The target is an AraC family transcriptional regulator from Bacteroidaceae, possibly a single domain of it.

Target sequence: MIETLPSGIRLKNLIQSQHTEILSREKNNDKFLHLYDIGAYWVAFERSACRLNGLFSKSELTLFRVPDCVEYVVMASVPADEAEVCLSEFIILHDGIYRKVRSEHSLPTGDYRHWHEMAVRSVLL

Starting nanobody, numbered sequentially like the target: QVQLAESGGGLVQAGGSLRLSCAASGRTSSIVAMGWFRQAPGKERDFVAGIIFEDGSTYYADSVKGRFTITRDNYKNTLYLQMDSLKPEDTAVYYCKGVTLNRRDGQVTPVWGQGTLVTVSS

Computed backbone of the complex, before any changes:
Amino acid sequence: MIETLPSGIRLKNLIQSQHTEILSREKNNDKFLHLYDIGAYWVAFERSACRLNGLFSKSELTLFRVPDCVEYVVMASVPADEAEVCLSEFIILHDGIYRKVRSEHSLPTGDYRHWHEMAVRSVLL
Amino acid sequence: QVQLAESGGGLVQAGGSLRLSCAASGRTSSIVAMGWFRQAPGKERDFVAGIIFEDGSTYYADSVKGRFTITRDNYKNTLYLQMDSLKPEDTAVYYCKGVTLNRRDGQVTPVWGQGTLVTVSS
């Protein structure tokens, strides 16, 4: 039933209902790529978006503003078929639309903060 | 919700100047950034200059730094691009871009103008 909804509506529902949990997973996220299958695309946020963008140079970046957050939240998206081909064998946990992949790459906070600033600029401009 | 209308394009000799305008209308308070892009025939649309409204910071493509100046008139909701020392390679259709924030769902969405042609002849 949910899998037949358009991806844009599925994304809106995901963010509205789960933004707190999504951002909590990204806090101090040193080891994982957290992914969400919204149908036509798999999406990732913040540190996971940085990792996904590093794996797929043509991944699309978008921005959201959520309640009580001063900064923009960065989202990366990749077509589901491309993500499935490259990542499905590395998934260590499935839970509905959520997929968890262990990351082999360190992401120091300074490098991540610089990437975030540049990502926000790239979408706004 | 937001509409952008460019003007000021035309034919100009190399070394000359033009000023482009982009008038924003509709829900203009939702705009968080504006900028200019250009597309030469057979090429992709390239960033030229932009301004982020929150802090007023401006950004320029390397190819136009020192020659182009982006400014904004908040009272008229109008973005300007002053183009000086024009070169034949500046020939392109120039597009105004606005970026809007929807406060209900937090989404950030671009809106584009229709474009204005700039032709620089030698």

All structures and binding changes described here are computed predictions, not experimental observations.

The first mutant, Tyr59Trp in the binder's CDR2, is predicted to bind more weakly than the starting design, which serves as the reference. Tyrosine lies against the target's Arg121 and its C-terminal residue, Leu125. Tryptophan touches the same pair, so the larger ring finds no new partner. It may fit less comfortably, although the contacts reveal no specific fault.

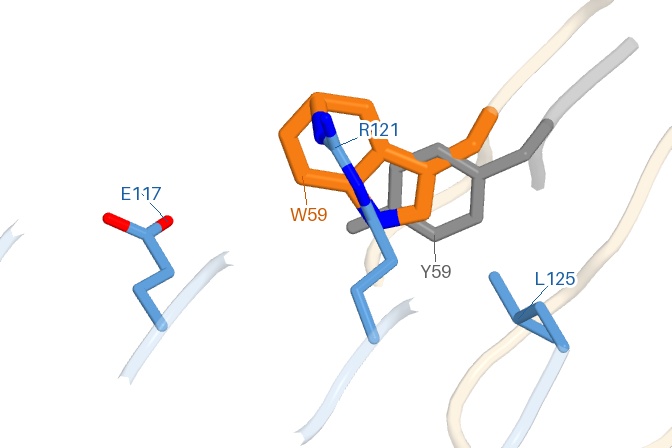
Tyr59Trp beside Glu117, Arg121 and Leu125, with the old side chain in gray, the new one in orange and target residues in blue. The close-ups each come from a single predicted structure, whose polar contacts are dashed; the text counts only contacts that most of the models share.

With Val99Asp in CDR3, modelled binding falls below that of the reference. Both side chains rest on the target's Leu124, but valine offers it a hydrocarbon surface, whereas aspartate brings a charge that is probably costly to withdraw from water. The binder's Lys97 also shifts its hydrogen bond from the backbone of target Leu125 to that of Val123.

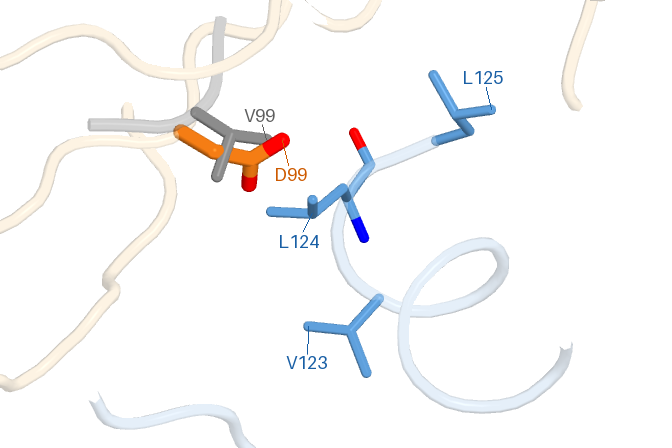
Val99Asp with target residues Val123, Leu124 and Leu125.

The CDR3 replacement Val108Ile brings a decline in predicted affinity. Valine touches the target's Leu63 and Tyr72; isoleucine keeps Leu63 but trades Tyr72 for Leu124. Nearby, binder Gly106 loses its main-chain hydrogen bond to target Arg65, and binder Gln107 leaves target Phe64. One extra methylene group seems enough to lever this part of CDR3 off the target strand that carries residues 62 to 65.

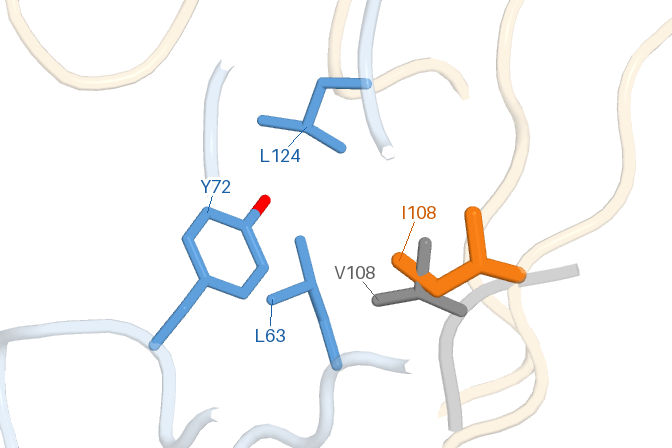
Val108Ile with target residues Leu63, Tyr72 and Leu124.

In the model, Tyr59Phe leaves the binder about as good as the reference, and the replacement is not adopted. Phenylalanine covers the target's Arg121 and Leu125 just as tyrosine does. The hydroxyl group, the only difference between them, appears to contribute little.

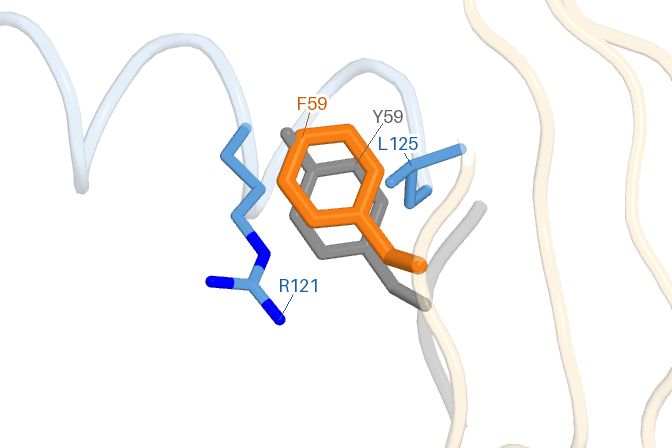
Tyr59Phe with target residues Arg121 and Leu125.

Computed binding is severely impaired in the CDR3 double mutant Lys97Gly/Gly106Arg. In the reference, Lys97 hydrogen-bonds to the backbone of target Leu125, and Gly106 pairs with the backbone of target Arg65. The mutant cannot be placed reliably on the target, so its contacts are unknown. Removing the lysine's amino group could be responsible, as could putting a bulky cation beside Arg65.

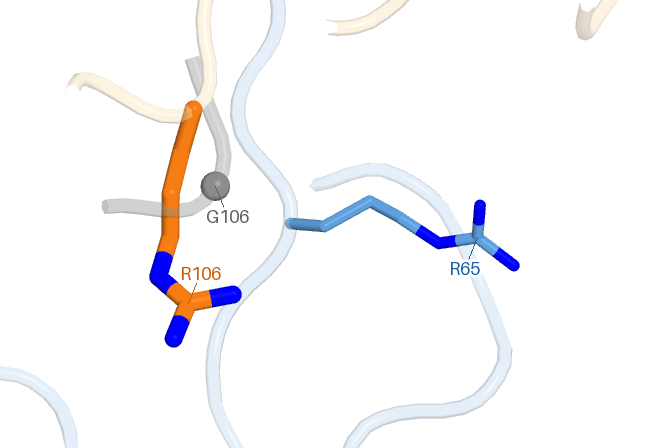
Gly106Arg beside target residue Arg65.

Gly50Ala, in CDR2, is predicted to be detrimental. Glycine only grazes the target's Leu125, while the methyl group of alanine presses directly against it. Such a nonpolar contact is often useful, but here the space left by glycine may be room that the leucine needs.

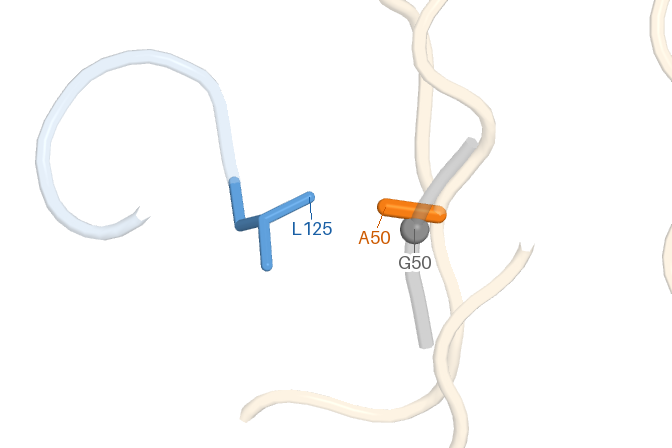
Gly50Ala beside target residue Leu125.

The CDR3 replacement Val108Ala strengthens predicted binding, and this mutant becomes the reference. Alanine gives up valine's contact with target Tyr72 but still touches Leu63, and its main chain now forms a hydrogen bond with that of Leu63. The binder's Gln107 also gains a contact with target Thr62. Together with the isoleucine result, this suggests that a small side chain lets CDR3 settle against the target strand.

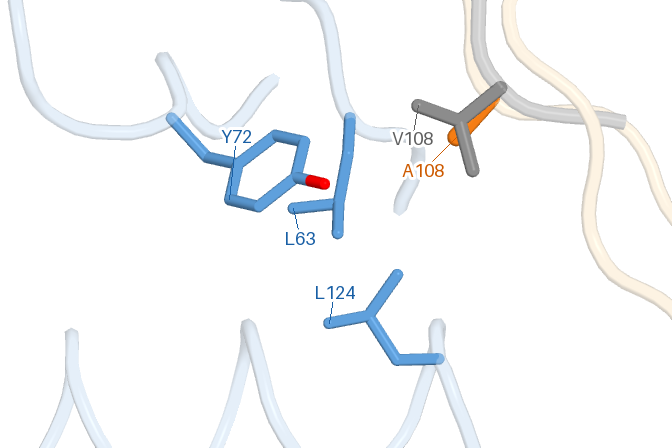
Val108Ala with target residues Leu63, Tyr72 and Leu124.

With Gly50Tyr, modelled binding drops far below that of the new reference. Glycine's faint contact with target Leu125 gives way to a complex whose arrangement is uncertain. Since even alanine is unfavorable at this CDR2 position, a plausible reading is that the aromatic ring crowds the leucine out of its site.

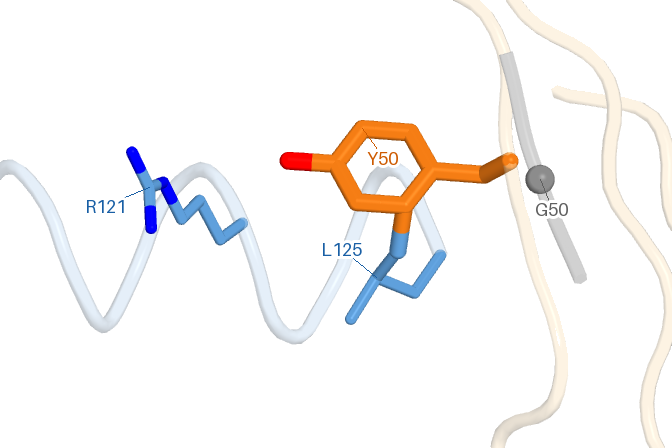
Gly50Tyr with target residues Arg121 and Leu125.

Val32Ile/Glu54Ile, spanning CDR1 and CDR2, brings a steep decline in predicted affinity. In the reference, Val32 brushes the target's Tyr72 and Leu124, and Glu54 forms a salt bridge with its Arg65. The model finds no dependable binding mode for the mutant. Isoleucine cannot supply the charge that pairs with Arg65, which is a likely cost, but added bulk at position 32 may also matter.

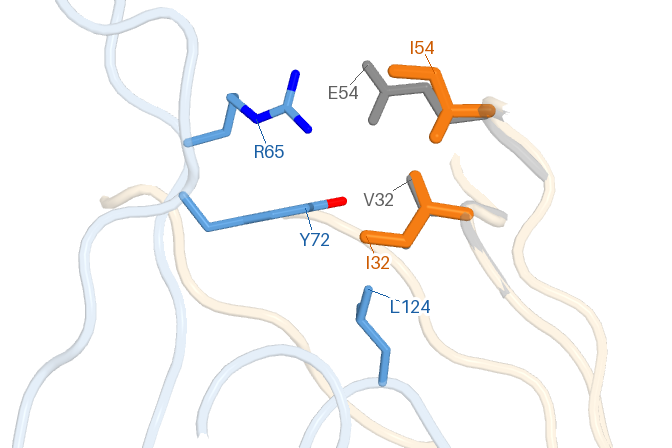
Val32Ile/Glu54Ile laid onto the reference's pose, with target residues Arg65, Tyr72 and Leu124.

Asn102Glu, in CDR3, appears in the model to leave the binder much worse at binding. Asparagine makes only glancing contact with target Lys12, and glutamate, despite its complementary charge, makes no lasting contact with the target. The changes lie elsewhere: binder Leu101 moves onto target Phe64 and Tyr72, binder Phe37 leaves target Leu125, and the salt bridge from Glu54 to Arg65 breaks. The replacement seems to act indirectly, perhaps by reshaping the loop.

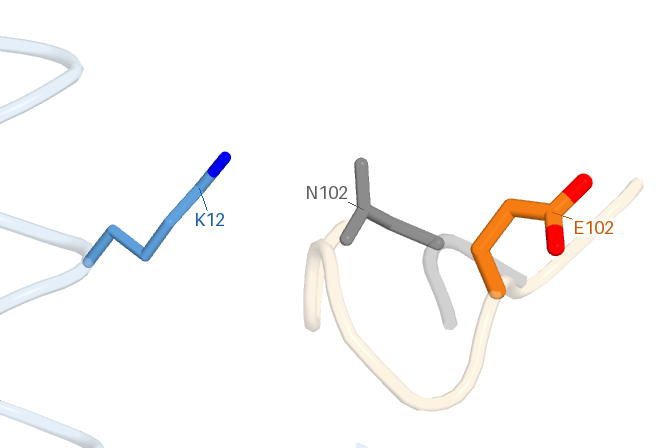
Asn102Glu near target residue Lys12.

Computed binding is greatly impaired by Val32Phe/Tyr59Phe. The reference has Val32 at the fringe of target Tyr72 and Leu124, and Tyr59 on target Arg121 and Leu125; the mutant has no trustworthy placement. Because Tyr59Phe alone is about neutral in the starting design, suspicion falls on the phenylalanine in CDR1, which may be too large for the space that valine occupies.

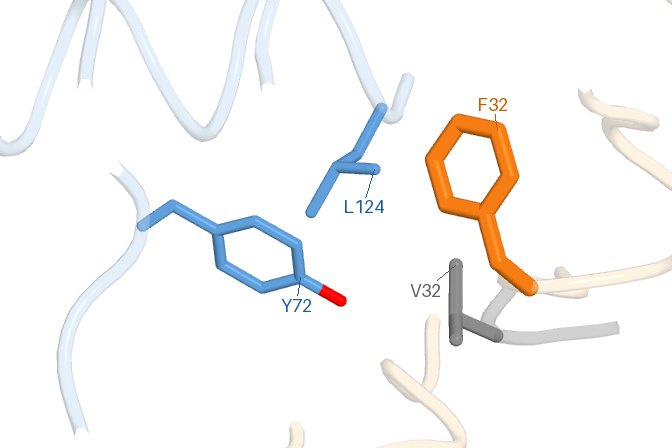
Val32Phe with target residues Tyr72 and Leu124.

Ile52Leu/Lys97Tyr, in CDR2 and CDR3, is predicted to be strongly detrimental. Leucine keeps isoleucine's contacts with target Leu124 and Leu125. Tyrosine, like lysine, hydrogen-bonds to the backbone of Leu125, and it also leans against that residue. These contacts do not explain the loss. A positive charge near the target's C-terminal carboxylate may be important, or the branching of isoleucine may fit better, but the two effects cannot be separated.

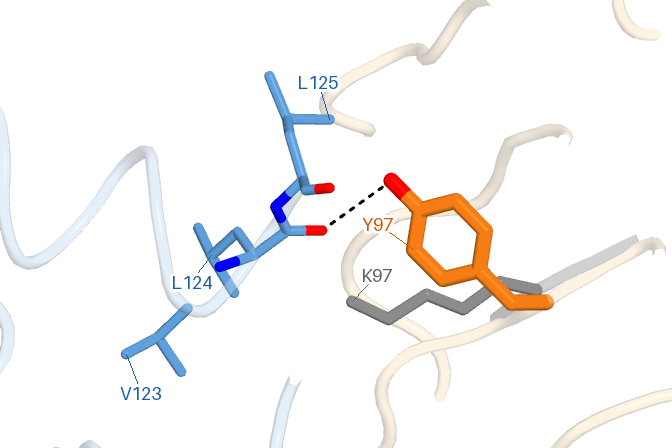
Lys97Tyr with target residues Val123, Leu124 and Leu125.

The CDR3 pair Arg104Asp/Asp105Ser strengthens predicted binding, and both replacements pass into the reference. Position 104 keeps its backbone hydrogen bond to target Gln16, and serine touches target Lys12 as aspartate did. With these contacts unchanged, the explanation is tentative. Removing an arginine near the helix bearing Lys12 may relieve repulsion, and serine may be easier to accommodate than aspartate. Neither replacement can be credited alone.

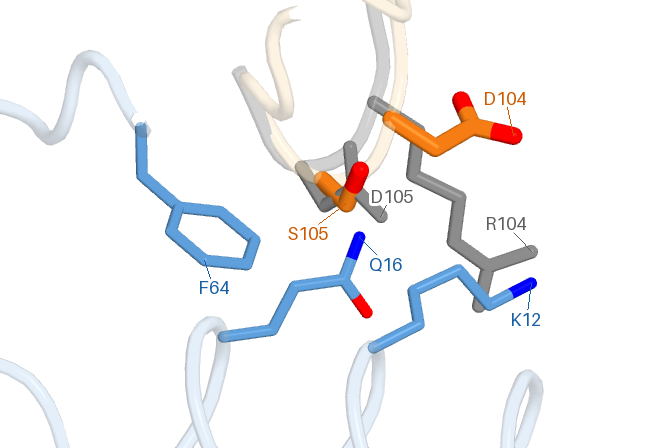
Arg104Asp/Asp105Ser with target residues Lys12, Gln16 and Phe64.

With Val32Pro/Glu54Ile, modelled binding falls far below that of the reference. Proline rests on target Leu124, which valine only skims, but isoleucine loses glutamate's salt bridge to Arg65 and finds no stable partner. Both mutants containing Glu54Ile thus fare very poorly, consistent with a valuable ion pair. Both also alter position 32, however, and proline could distort CDR1.

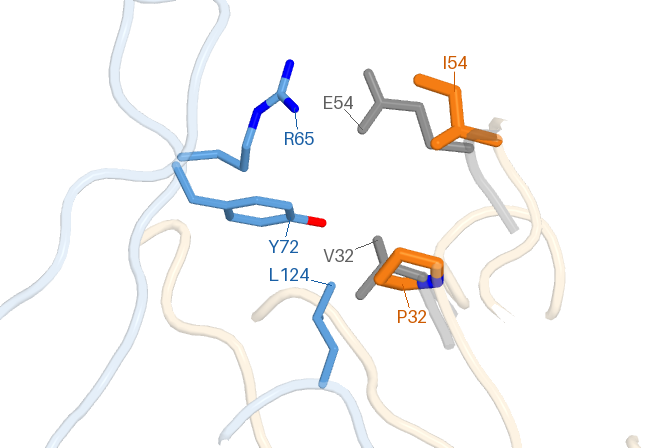
Val32Pro/Glu54Ile with target residues Arg65, Tyr72 and Leu124.

Tyr59Thr/Asn102Arg, in CDR2 and CDR3, brings an improvement in predicted affinity and becomes the reference. Threonine preserves the contact with target Leu125 and forms a hydrogen bond to Arg121, against which tyrosine merely lies. Its methyl and hydroxyl groups suit this pairing of a nonpolar and a charged neighbor. Position 102 has no persistent target contact before or after the change. The new hydrogen bond is an attractive explanation, but Asn102Glu shows that position 102 can act indirectly, so arginine may share the credit.

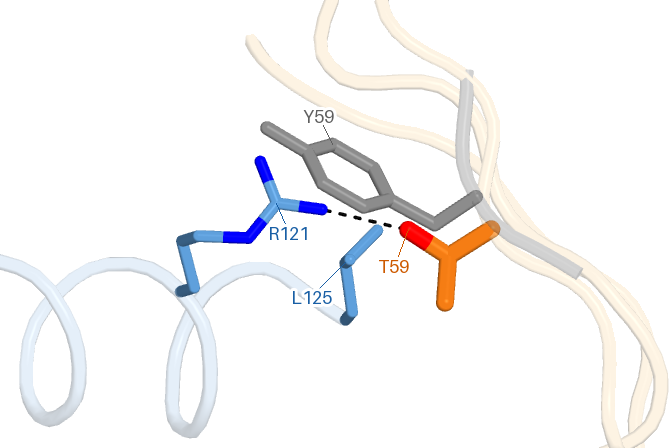
Tyr59Thr with target residues Arg121 and Leu125.

In the model, Ala33Val/Ser105Asn leaves the binder worse at binding. In CDR1, valine touches target Leu124 as alanine does, but the binder's Ile52 loses its own contact with that leucine, suggesting crowding. In CDR3, asparagine extends beyond serine's partner, target Lys12, to Ile15 and Phe64, placing a polar amide against nonpolar groups. Either change could account for the decline.

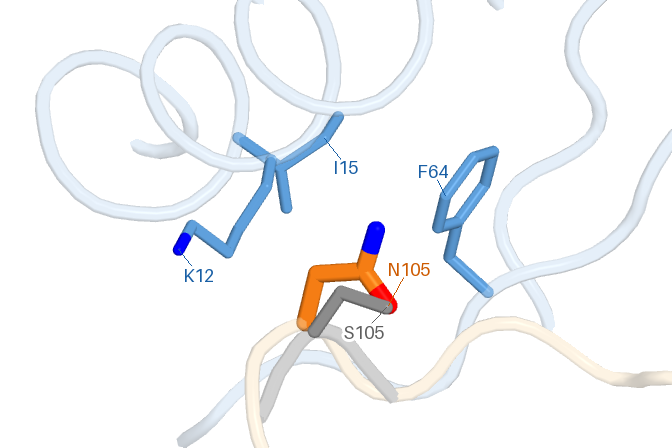
Ser105Asn with target residues Lys12, Ile15 and Phe64.

Computed binding is sharply impaired by Ser105Thr/Ala108Val, both in CDR3. Threonine stays on target Lys12, but the adjacent binder residue Asp104 loses its contact with that lysine. Valine regains target Tyr72 while keeping both the contact and the main-chain hydrogen bond with Leu63, so a loss of that bond is not the cause. The result agrees with the earlier preference for alanine at 108, and two branched side chains may strain the loop, but the contacts hardly account for so large a drop.

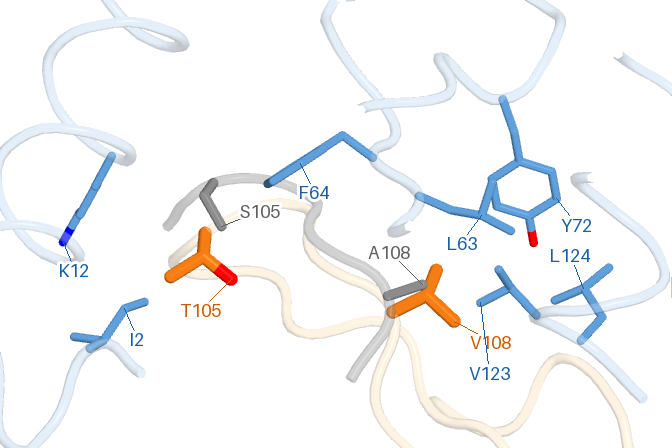
Ser105Thr/Ala108Val with target residues Ile2, Lys12, Leu63, Phe64, Tyr72, Val123 and Leu124.

Ser105Leu is predicted to be detrimental. Leucine retains serine's contact with target Lys12 and adds Ile15 and Phe64, which are chemically well matched to it. The binder's Asp104 even gains a salt bridge to Lys12. The contacts alone would suggest a gain, so the cost may lie in fitting a larger residue into this part of CDR3. Here the replacement stands alone, giving the clearest evidence in favor of serine.

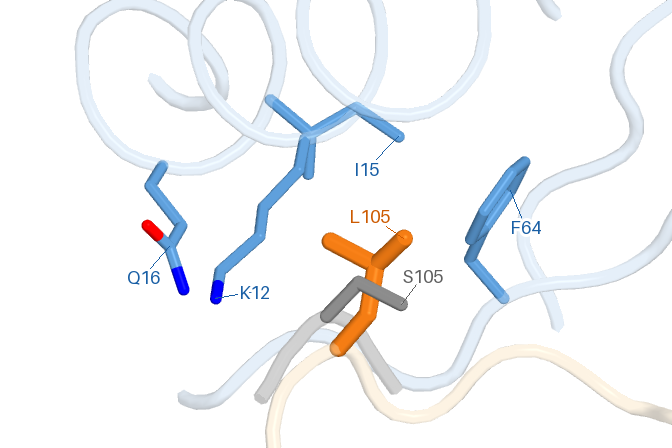
Ser105Leu with target residues Lys12, Ile15, Gln16 and Phe64.

The best design overall carries Tyr59Thr/Asn102Arg/Arg104Asp/Asp105Ser/Val108Ala. It is predicted to bind far better than the starting nanobody, and its interface is modelled with confidence.

Final sequence: QVQLAESGGGLVQAGGSLRLSCAASGRTSSIVAMGWFRQAPGKERDFVAGIIFEDGSTTYADSVKGRFTITRDNYKNTLYLQMDSLKPEDTAVYYCKGVTLRRDSGQATPVWGQGTLVTVSS

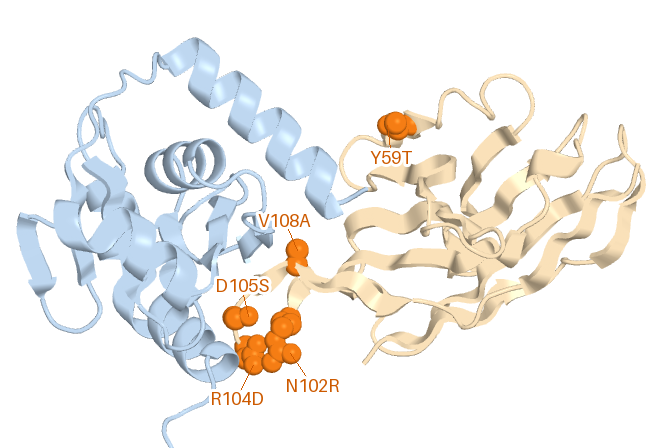
The whole final complex, with the target in pale blue, the binder in pale orange and the side chains that differ from the start as orange spheres.

The predictions favor a binder that holds the target's C-terminal leucines in a snug, largely nonpolar site. Binder residues Ala33, Ile52 and Val99 meet Leu124, while Phe47, Ile52 and Thr59 meet Leu125. Lys97 hydrogen-bonds to the backbone of Leu125, and both mutants lacking it fare very poorly, though each has a second replacement. Position 50 is best left as glycine, and position 99 is better with valine than with a negative charge. At 59, an aromatic ring appears dispensable, and threonine, tested together with Arg102, offers a hydrogen bond to the target's Arg121.

Along the target strand from Thr62 to Arg65, the predictions favor main-chain pairing by small CDR3 residues: Gly106 with Arg65, and Ala108 with Leu63. Between them, the binder's Gln107 lies on Thr62 and Phe64. The target's Arg65 also takes a contact from Leu101 and a salt bridge from Glu54, whose negative charge seems worth keeping. At the target helix bearing Lys12 and Gln16, the favored binder pair is Asp104 with a compact Ser105.

The changes to avoid, on these predictions, are added bulk at binder positions 50, 105 and 108 and probably 32, tryptophan at 59, aspartate at 99 and glutamate at 102. Larger side chains repeatedly add contacts without improving modelled binding, so this target appears to reward close fit and well-placed hydrogen bonds more than extra side-chain surface.